# A helical minibinder against the strands of a Dyadobacter DUF2442 protein

An arginine stands out at this site on the DUF2442 domain-containing protein from Dyadobacter. Set among strands that display leucine, isoleucine and methionine, it offers a partner a charged tip, a long aliphatic stem and a backbone able to form hydrogen bonds.

Target sequence: MLFQADDFEVEFEGMKVAIKVMNLAGRTVFQLTFPDGRKPLIISRSKVFDGHKVWMSIPEGRQSEAIPIGAKIVEHFQNTKSQ

Starting minibinder, 67 residues long: SESEAELLARLVRLGARYERGEEGKDAPAFPSPELRRAYRRLLRRVYREARRQVPGITLRSLVRILQ

A model of the two together, with the target as the first chain:
């Protein structure tokens, strides 16, 4: 089995959050695993009709984590794209 | 499959407007009853698979991911 992208880590609130890249129904989503023992979270960058993209969390209600961690994920891929 | 996912994404965008109650003045209806039934069948199958990968995912969350 071949993974499409390597897993990585991002810094959030002084801890390293593990990011697993997953495919869910043809969409790339990210599984967040936290070293402080909080529950894992799935986040997805979704498009809305007005053209804006938003980060959503699964389960719902953890947007305050999804938004800043999602931004670091985007930054990660922007940095690796220059290679 | 990937072609099913692309079809589902298109159908979900139409269905999301419908499910949000935008079916009145400015929301398009499904082009046909056949397409609506196909959308519901495909969405149900995809949701069943998604629950195996992401326990606790709701249908609403899946629909939003697919938009």
């Amino acid at each position: 089995m071949l993974f499409q992208a390597d897993d990585f880590e991002v810094e959030f609130e002084g801890m390293k959050v593990a990011i697993k890249v997953m495919n869910l129904a043809g969409r790339t989503v990210f599984q967040l695993t936290f070293p402080d023992g909080r529950k894992p979270l799935i986040i997805s960058r979704s498009k809305v009709f007005d053209g804006h993209k938003v980060w959503m969390s699964i389960p719902e209600g953890r947007q305050s984590e999804a938004i800043p961690i999602g931004a670091k994920i985007v930054e990660h891929f922007q940095n690796t794209k220059s290679q | 499959s990937e072609s099913e996912a692309e079809l589902l994404a298109r159908l979900v965008r139409l269905g999301a407007r419908y499910e949000r109650g935008e079916e009145g003045k400015d929301a398009p209806a499904f082009p046909s009853p056949e397409l609506r039934r196909a959308y519901r069948r495909l969405l149900r199958r995809v949701y069943r698979e998604a629950r195996r990968q992401v326990p606790g995912i709701t249908l609403r969350s899946l629909v939003r991911i697919l938009q």

All the structures and binding outcomes described here were computed, and none was measured.

In the starting model, the arginine, target R27, made a backbone hydrogen bond with L66 of the binder's third helix. On the same helix, I65 lay against target R27, M56 and I58, while R64 met target M56 and made a backbone hydrogen bond with target S46. Binder S61 touched target I58 and hydrogen-bonded to target E60. From the second helix, A50 and Q53 rested on target L24. In the loop that followed, V54 covered target L24 and I42, and I57 met target I58. Each variant was built on the working design, meaning the best one up to that point, and compared with it.

## The rim around target R27

The variant A5L+R13Y+Q67L left predicted binding about where it was. R13, on the binder's first helix, had held its positive charge near target R27. Tyrosine removed that pairing but found no lasting contact of its own. Leucine at position 5 lost alanine's faint touch on target A25 and G26, and leucine at the C-terminus grazed only target K47, where glutamine had also grazed R27.

Elsewhere, binder R60 gained a salt bridge to target E60, and binder I65 came off target M56. The gains and losses may have offset one another. The starting sequence remained the working design.

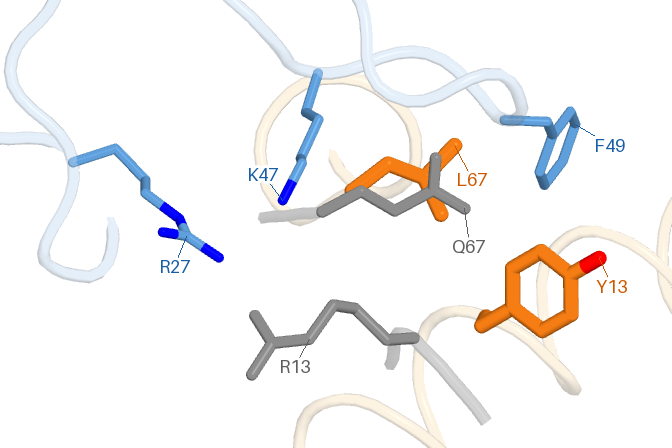
Binder swaps Q67L and R13Y are shown with old side chains in gray, new ones in orange, and target R27, K47 and F49 in blue. These views use one predicted model apiece and draw its polar contacts as dashes; the description keeps to bonds found in a majority of the models.

## The second helix and target L24

A50V came out level in the prediction and was not kept. Valine sat against target L24 just as alanine had, so its extra methyl groups reached no new partner, and binder I65 again lost target M56.

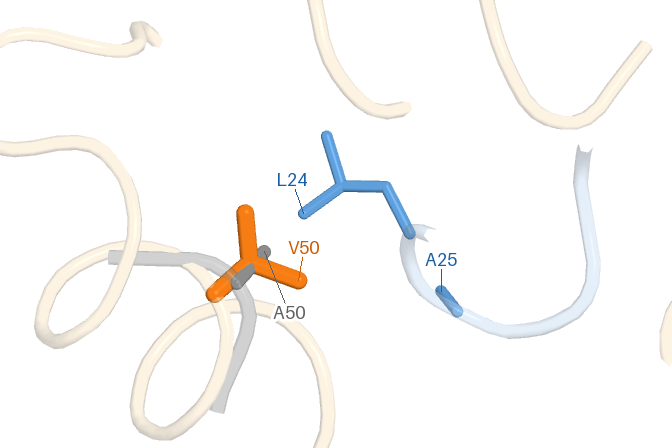
Binder swap A50V is shown beside target L24 and A25.

The predicted effect of A50E was also neutral. Glutamate lay along target L24 and A25 and hydrogen-bonded to the A25 backbone. Around it, binder I57 gained contact with target L24, binder Q53 and V54 lost theirs, and binder R13 no longer sat near target R27. Position 50 seemed to tolerate quite different side chains, with glutamate redistributing contacts for no net benefit. Alanine stayed.

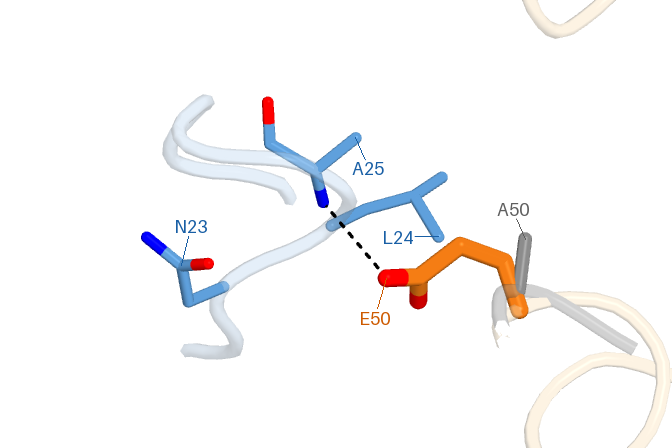
Binder swap A50E is shown with target N23, L24 and A25.

## The loop near target F49

R20Q made no appreciable difference to predicted binding. The arginine, in the loop after the binder's first helix, had no persistent partner on the target, and glutamine only brushed target F49. The position was probably too peripheral for the lost charge to matter, and the swap was dropped.

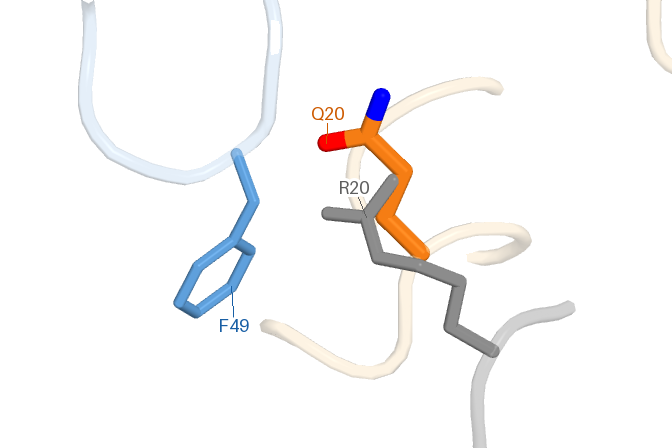
Binder swap R20Q is shown near target F49.

## The third helix over target M56, S57 and I58

S61Q was predicted to strengthen binding. Serine had touched target I58 and hydrogen-bonded to E60 in a target loop. Glutamine gave up that bond, kept I58, added M56 and hydrogen-bonded to the backbone of target S57. Binder I65 also gained a backbone hydrogen bond with target R27 while losing target I58.

Glutamine's reach was the likely advantage. Its methylenes can lie against hydrophobic neighbours while its amide meets a strand backbone, usually a less mobile partner than a loop side chain. This variant became the working design.

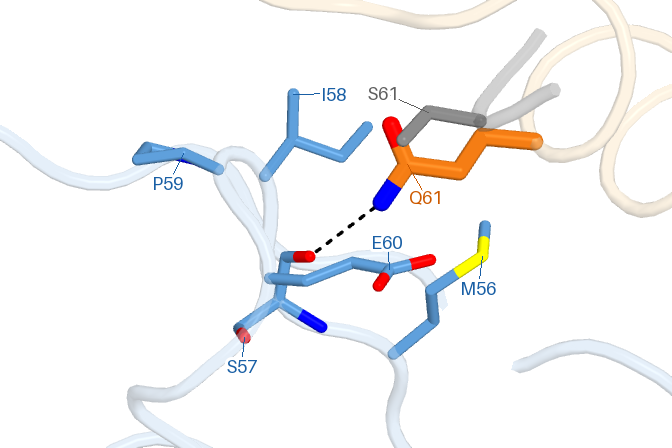
Binder swap S61Q is shown against target M56, S57, I58, P59 and E60.

Q61F came out far behind in the prediction. The ring contacted target M56, S57 and I58 but could not make the hydrogen bond to the S57 backbone. Binder I65 also lost target S44, while binder I57 gained target L24. Covering the same patch with a hydrophobic group was apparently not enough, perhaps because the rigid ring screened a polar backbone group without satisfying it. Glutamine was retained.

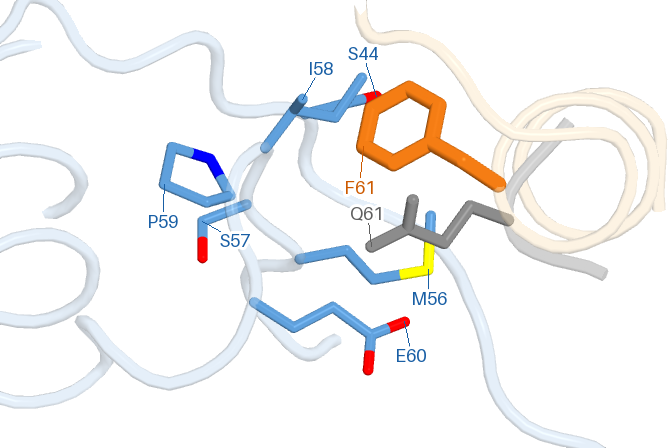
Binder swap Q61F is shown with target S44 and the stretch from M56 to E60.

## The connecting loop and its neighbouring helices

For A9D+V54W+I65E, the predicted effect was strongly negative. Binder V54 had nestled among target L24, I42 and I58. Binder I65 had lain against target R27, V29, S44 and M56, while binder A9 only skimmed R27. The variant could not be placed reliably on the target, so its new contacts were unknown.

Acidic residues near an arginine might look attractive, but glutamate at 65 put a charge into a largely nonpolar seat, and tryptophan may have been too large for valine's place. Either could have done the damage, and A9D could not be cleared. None was carried forward.

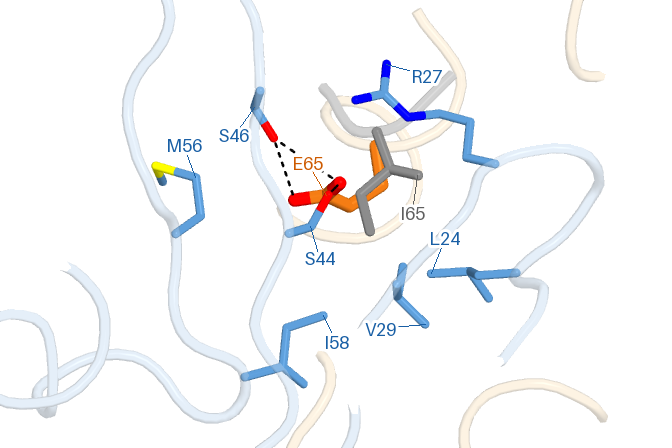
Binder swap I65E is shown among target L24, R27, V29, S44, S46, M56 and I58.

G56D+I57E+L62I was predicted to weaken binding greatly. In the binder's loop, I57 had rested on target I58 and G56 had just reached it, whereas L62 on the third helix had no regular target contact. Again no trustworthy bound arrangement emerged. Carboxylates beside a hydrophobic side chain would be costly to strip of water, which offered a plausible explanation, though the swaps were not separated. The working design stood.

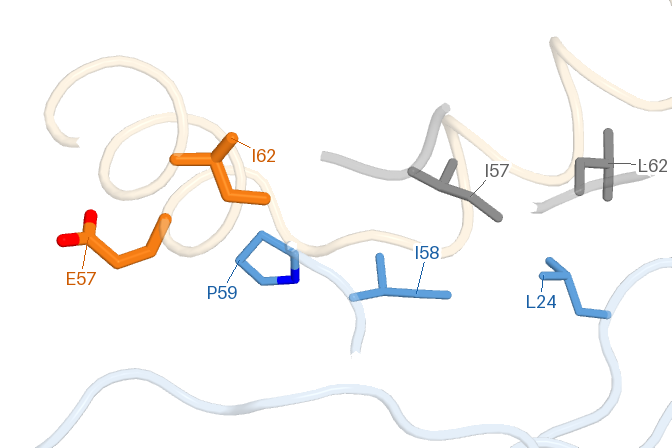
Binder swaps L62I and I57E are shown near target L24, I58 and P59, with the variant laid onto the earlier design's pose.

## Helix positions away from the contact surface

E4D+Y18W+L59R came out ahead in the prediction. Positions 4 and 18 on the first helix and 59 on the third had no sustained contact with the target before or after. The contact gained lay elsewhere, between binder A5 and target A25. A small shift in how the helices sat was possible, but the contacts did not really explain the gain. All three swaps entered the working design.

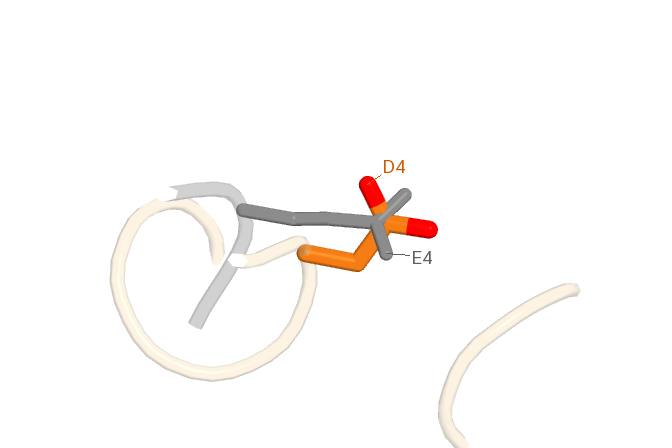
Binder swap E4D is shown with the old binder laid onto the new pose and no target residue close enough to draw.

## The binding face from target L24 to M56

A5E+Q61I+I65N fell far behind in the prediction and was discarded. It replaced the alanine on target A25, the glutamine bonded to the target S57 backbone, and the isoleucine against target R27, S44 and M56. The model gave no dependable placement afterwards. Isoleucine at 61 could not supply a side-chain hydrogen bond, and asparagine at 65 offered little nonpolar surface, so reversing the character of these positions was a likely cause, although A5E may have contributed.

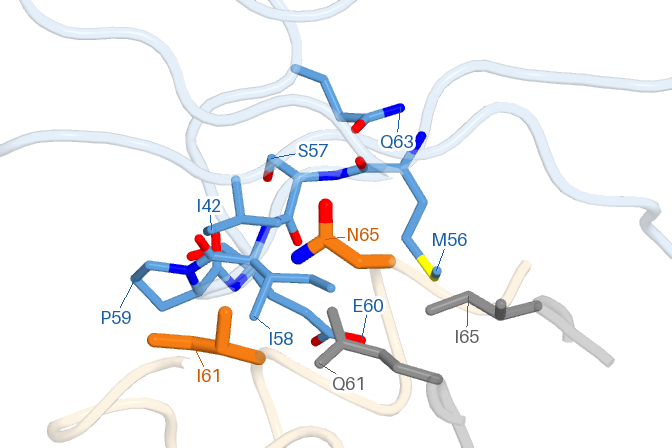
Binder swaps I65N and Q61I are shown with target I42, M56 to E60 and Q63, with the variant laid onto the earlier design's pose.

R20V+V54I+I65W had a large negative predicted effect. Binder R20 had only grazed target F49, but V54 had fitted against target L24, I42 and I58, and I65 against target R27, S44 and M56. Their replacements stayed hydrophobic and grew larger, and the binder's position became uncertain. This suggested that shape mattered as well as hydrophobicity, without showing which swap was responsible. The variant was set aside.

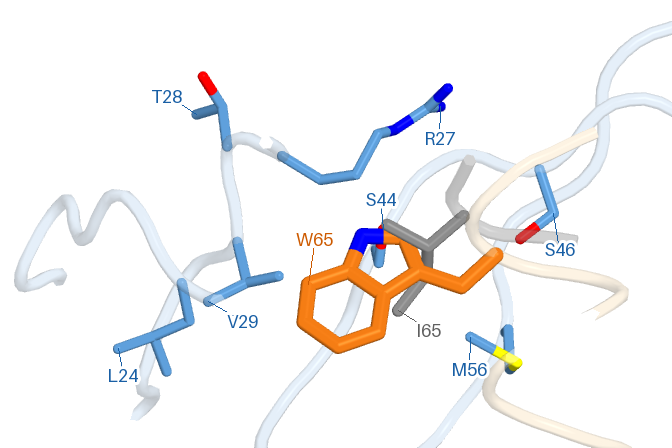
Binder swap I65W is shown among target L24, R27, T28, V29, S44, S46 and M56.

Q61S, a return to the starting residue, was predicted to weaken binding. Serine recovered its hydrogen bond to target E60 but reached neither the S57 backbone nor M56, and binder I65 lost target M56 too. Glutamine had thus been favored over serine in two backgrounds, and it stayed. Serine's setback was smaller than phenylalanine's, perhaps because it was compact and still found a polar partner.

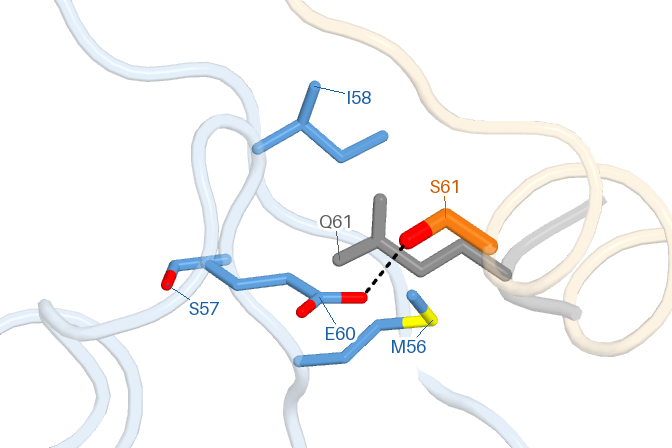
Binder swap Q61S is shown with target M56, S57, I58 and E60.

## Around the target turn from L24 to R27

With A9G, the prediction was essentially unchanged. Alanine on the first helix had made only glancing contact with target R27, and glycine made none that lasted. The methyl group seemed to contribute little, but removing it brought no benefit, so A9 remained.

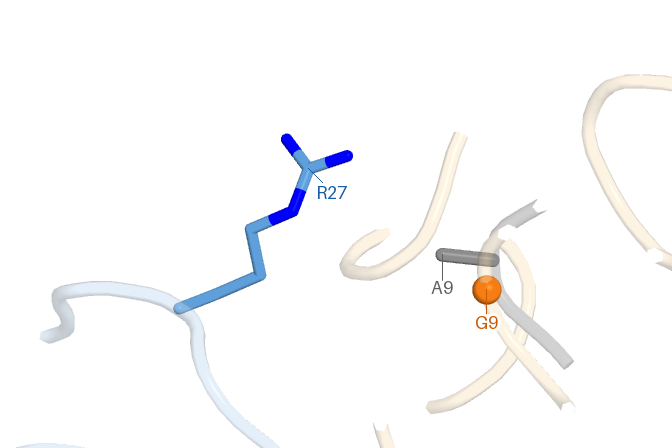
Binder swap A9G is shown near target R27.

A5V+A50I+L66M was predicted to weaken binding sharply. Binder A5 and A50 had sat against target A25 and L24 respectively, and binder L66 had made a backbone hydrogen bond with target R27. No convincing docked structure was obtained for the variant, so contacts could not explain the loss. Position 50 had earlier accepted valine, leucine at 5 had appeared in a neutral variant, and methionine retains the same backbone groups as leucine. Enlarging both alanines together might have crowded the target's turn, but that was conjecture. The swaps were not kept.

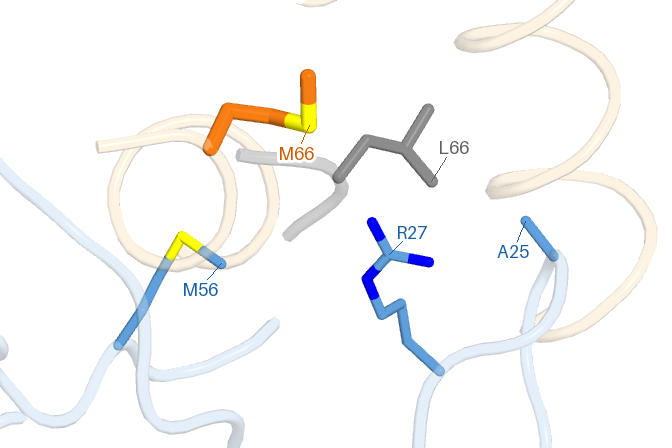
Binder swap L66M is shown with target A25, R27 and M56, with the variant laid onto the earlier design's pose.

## The binder's loops and first helix

The predicted effect of L7Q+P28L+G56A was positive. Position 7 on the first helix and position 28 in a loop had no stable target contact in either form. At 56, glycine had only brushed target I58, whereas alanine settled against target P59. Binder Q53 also gained a hydrogen bond to the backbone of target N23, and binder V54 lost target I58.

A methyl group against a proline ring is a reasonable nonpolar match, making G56A the most visible explanation. The other swaps could have acted through the binder's fold, however, so the credit belonged to the set, which was carried forward whole.

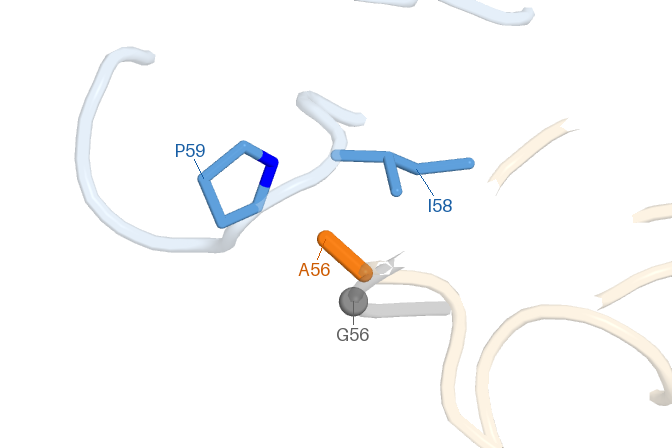
Binder swap G56A is shown beside target I58 and P59.

G15E came out even with the working design in the prediction. Neither residue at this first-helix position engaged the target consistently. Glutamate generally suits a helix better than glycine, but no advantage showed here, and the swap was not adopted.

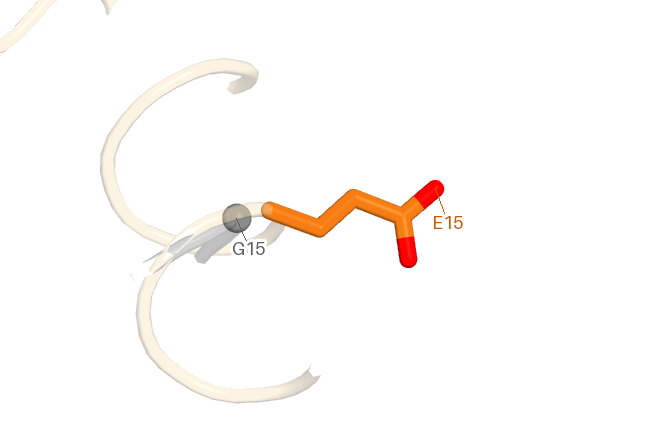
Binder swap G15E is shown with no target residue close enough to draw.

## The whole interface

The best design overall carried E4D+L7Q+Y18W+P28L+G56A+L59R+S61Q. It came out far ahead of the start in the prediction, and its interface was modelled with confidence.

Final sequence: SESDAEQLARLVRLGARWERGEEGKDALAFPSPELRRAYRRLLRRVYREARRQVPAITRRQLVRILQ

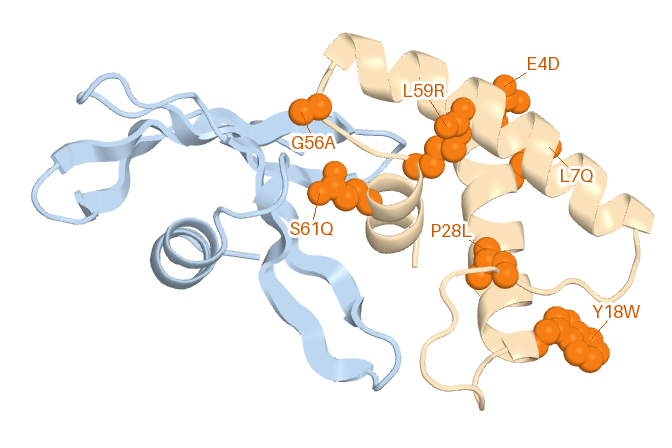
The final complex is shown with the target in pale blue, the binder in pale orange, and side chains that differ from the start as orange spheres.

The predictions favored a binder that covered the target's hydrophobic strand residues with modestly sized side chains and hydrogen-bonded to the nearby backbone. The clearest preference was for glutamine at binder position 61, lying across target M56 and I58 and bonding to the S57 backbone. Beside it, binder I65 fitted against target R27, S44 and M56, both I65 and L66 made backbone hydrogen bonds with R27, and binder R64 leaned on M56.

On the adjoining patch, the favored arrangement placed binder A50, Q53 and V54 around target L24, with Q53 also reaching the N23 backbone. Nonpolar I57 met target I58, and small alanines at 5 and 56 met target A25 and P59.

The predictions argued against phenylalanine or serine at 61. Less directly, since the evidence came from combined swaps, they argued against charged, polar or very bulky residues at 65, larger ones at 54, and acidic ones at 56 and 57. Single swaps at 9, 15, 20 and 50 changed little, yet one set entirely outside the contact surface helped, so the supporting helices also deserved attention.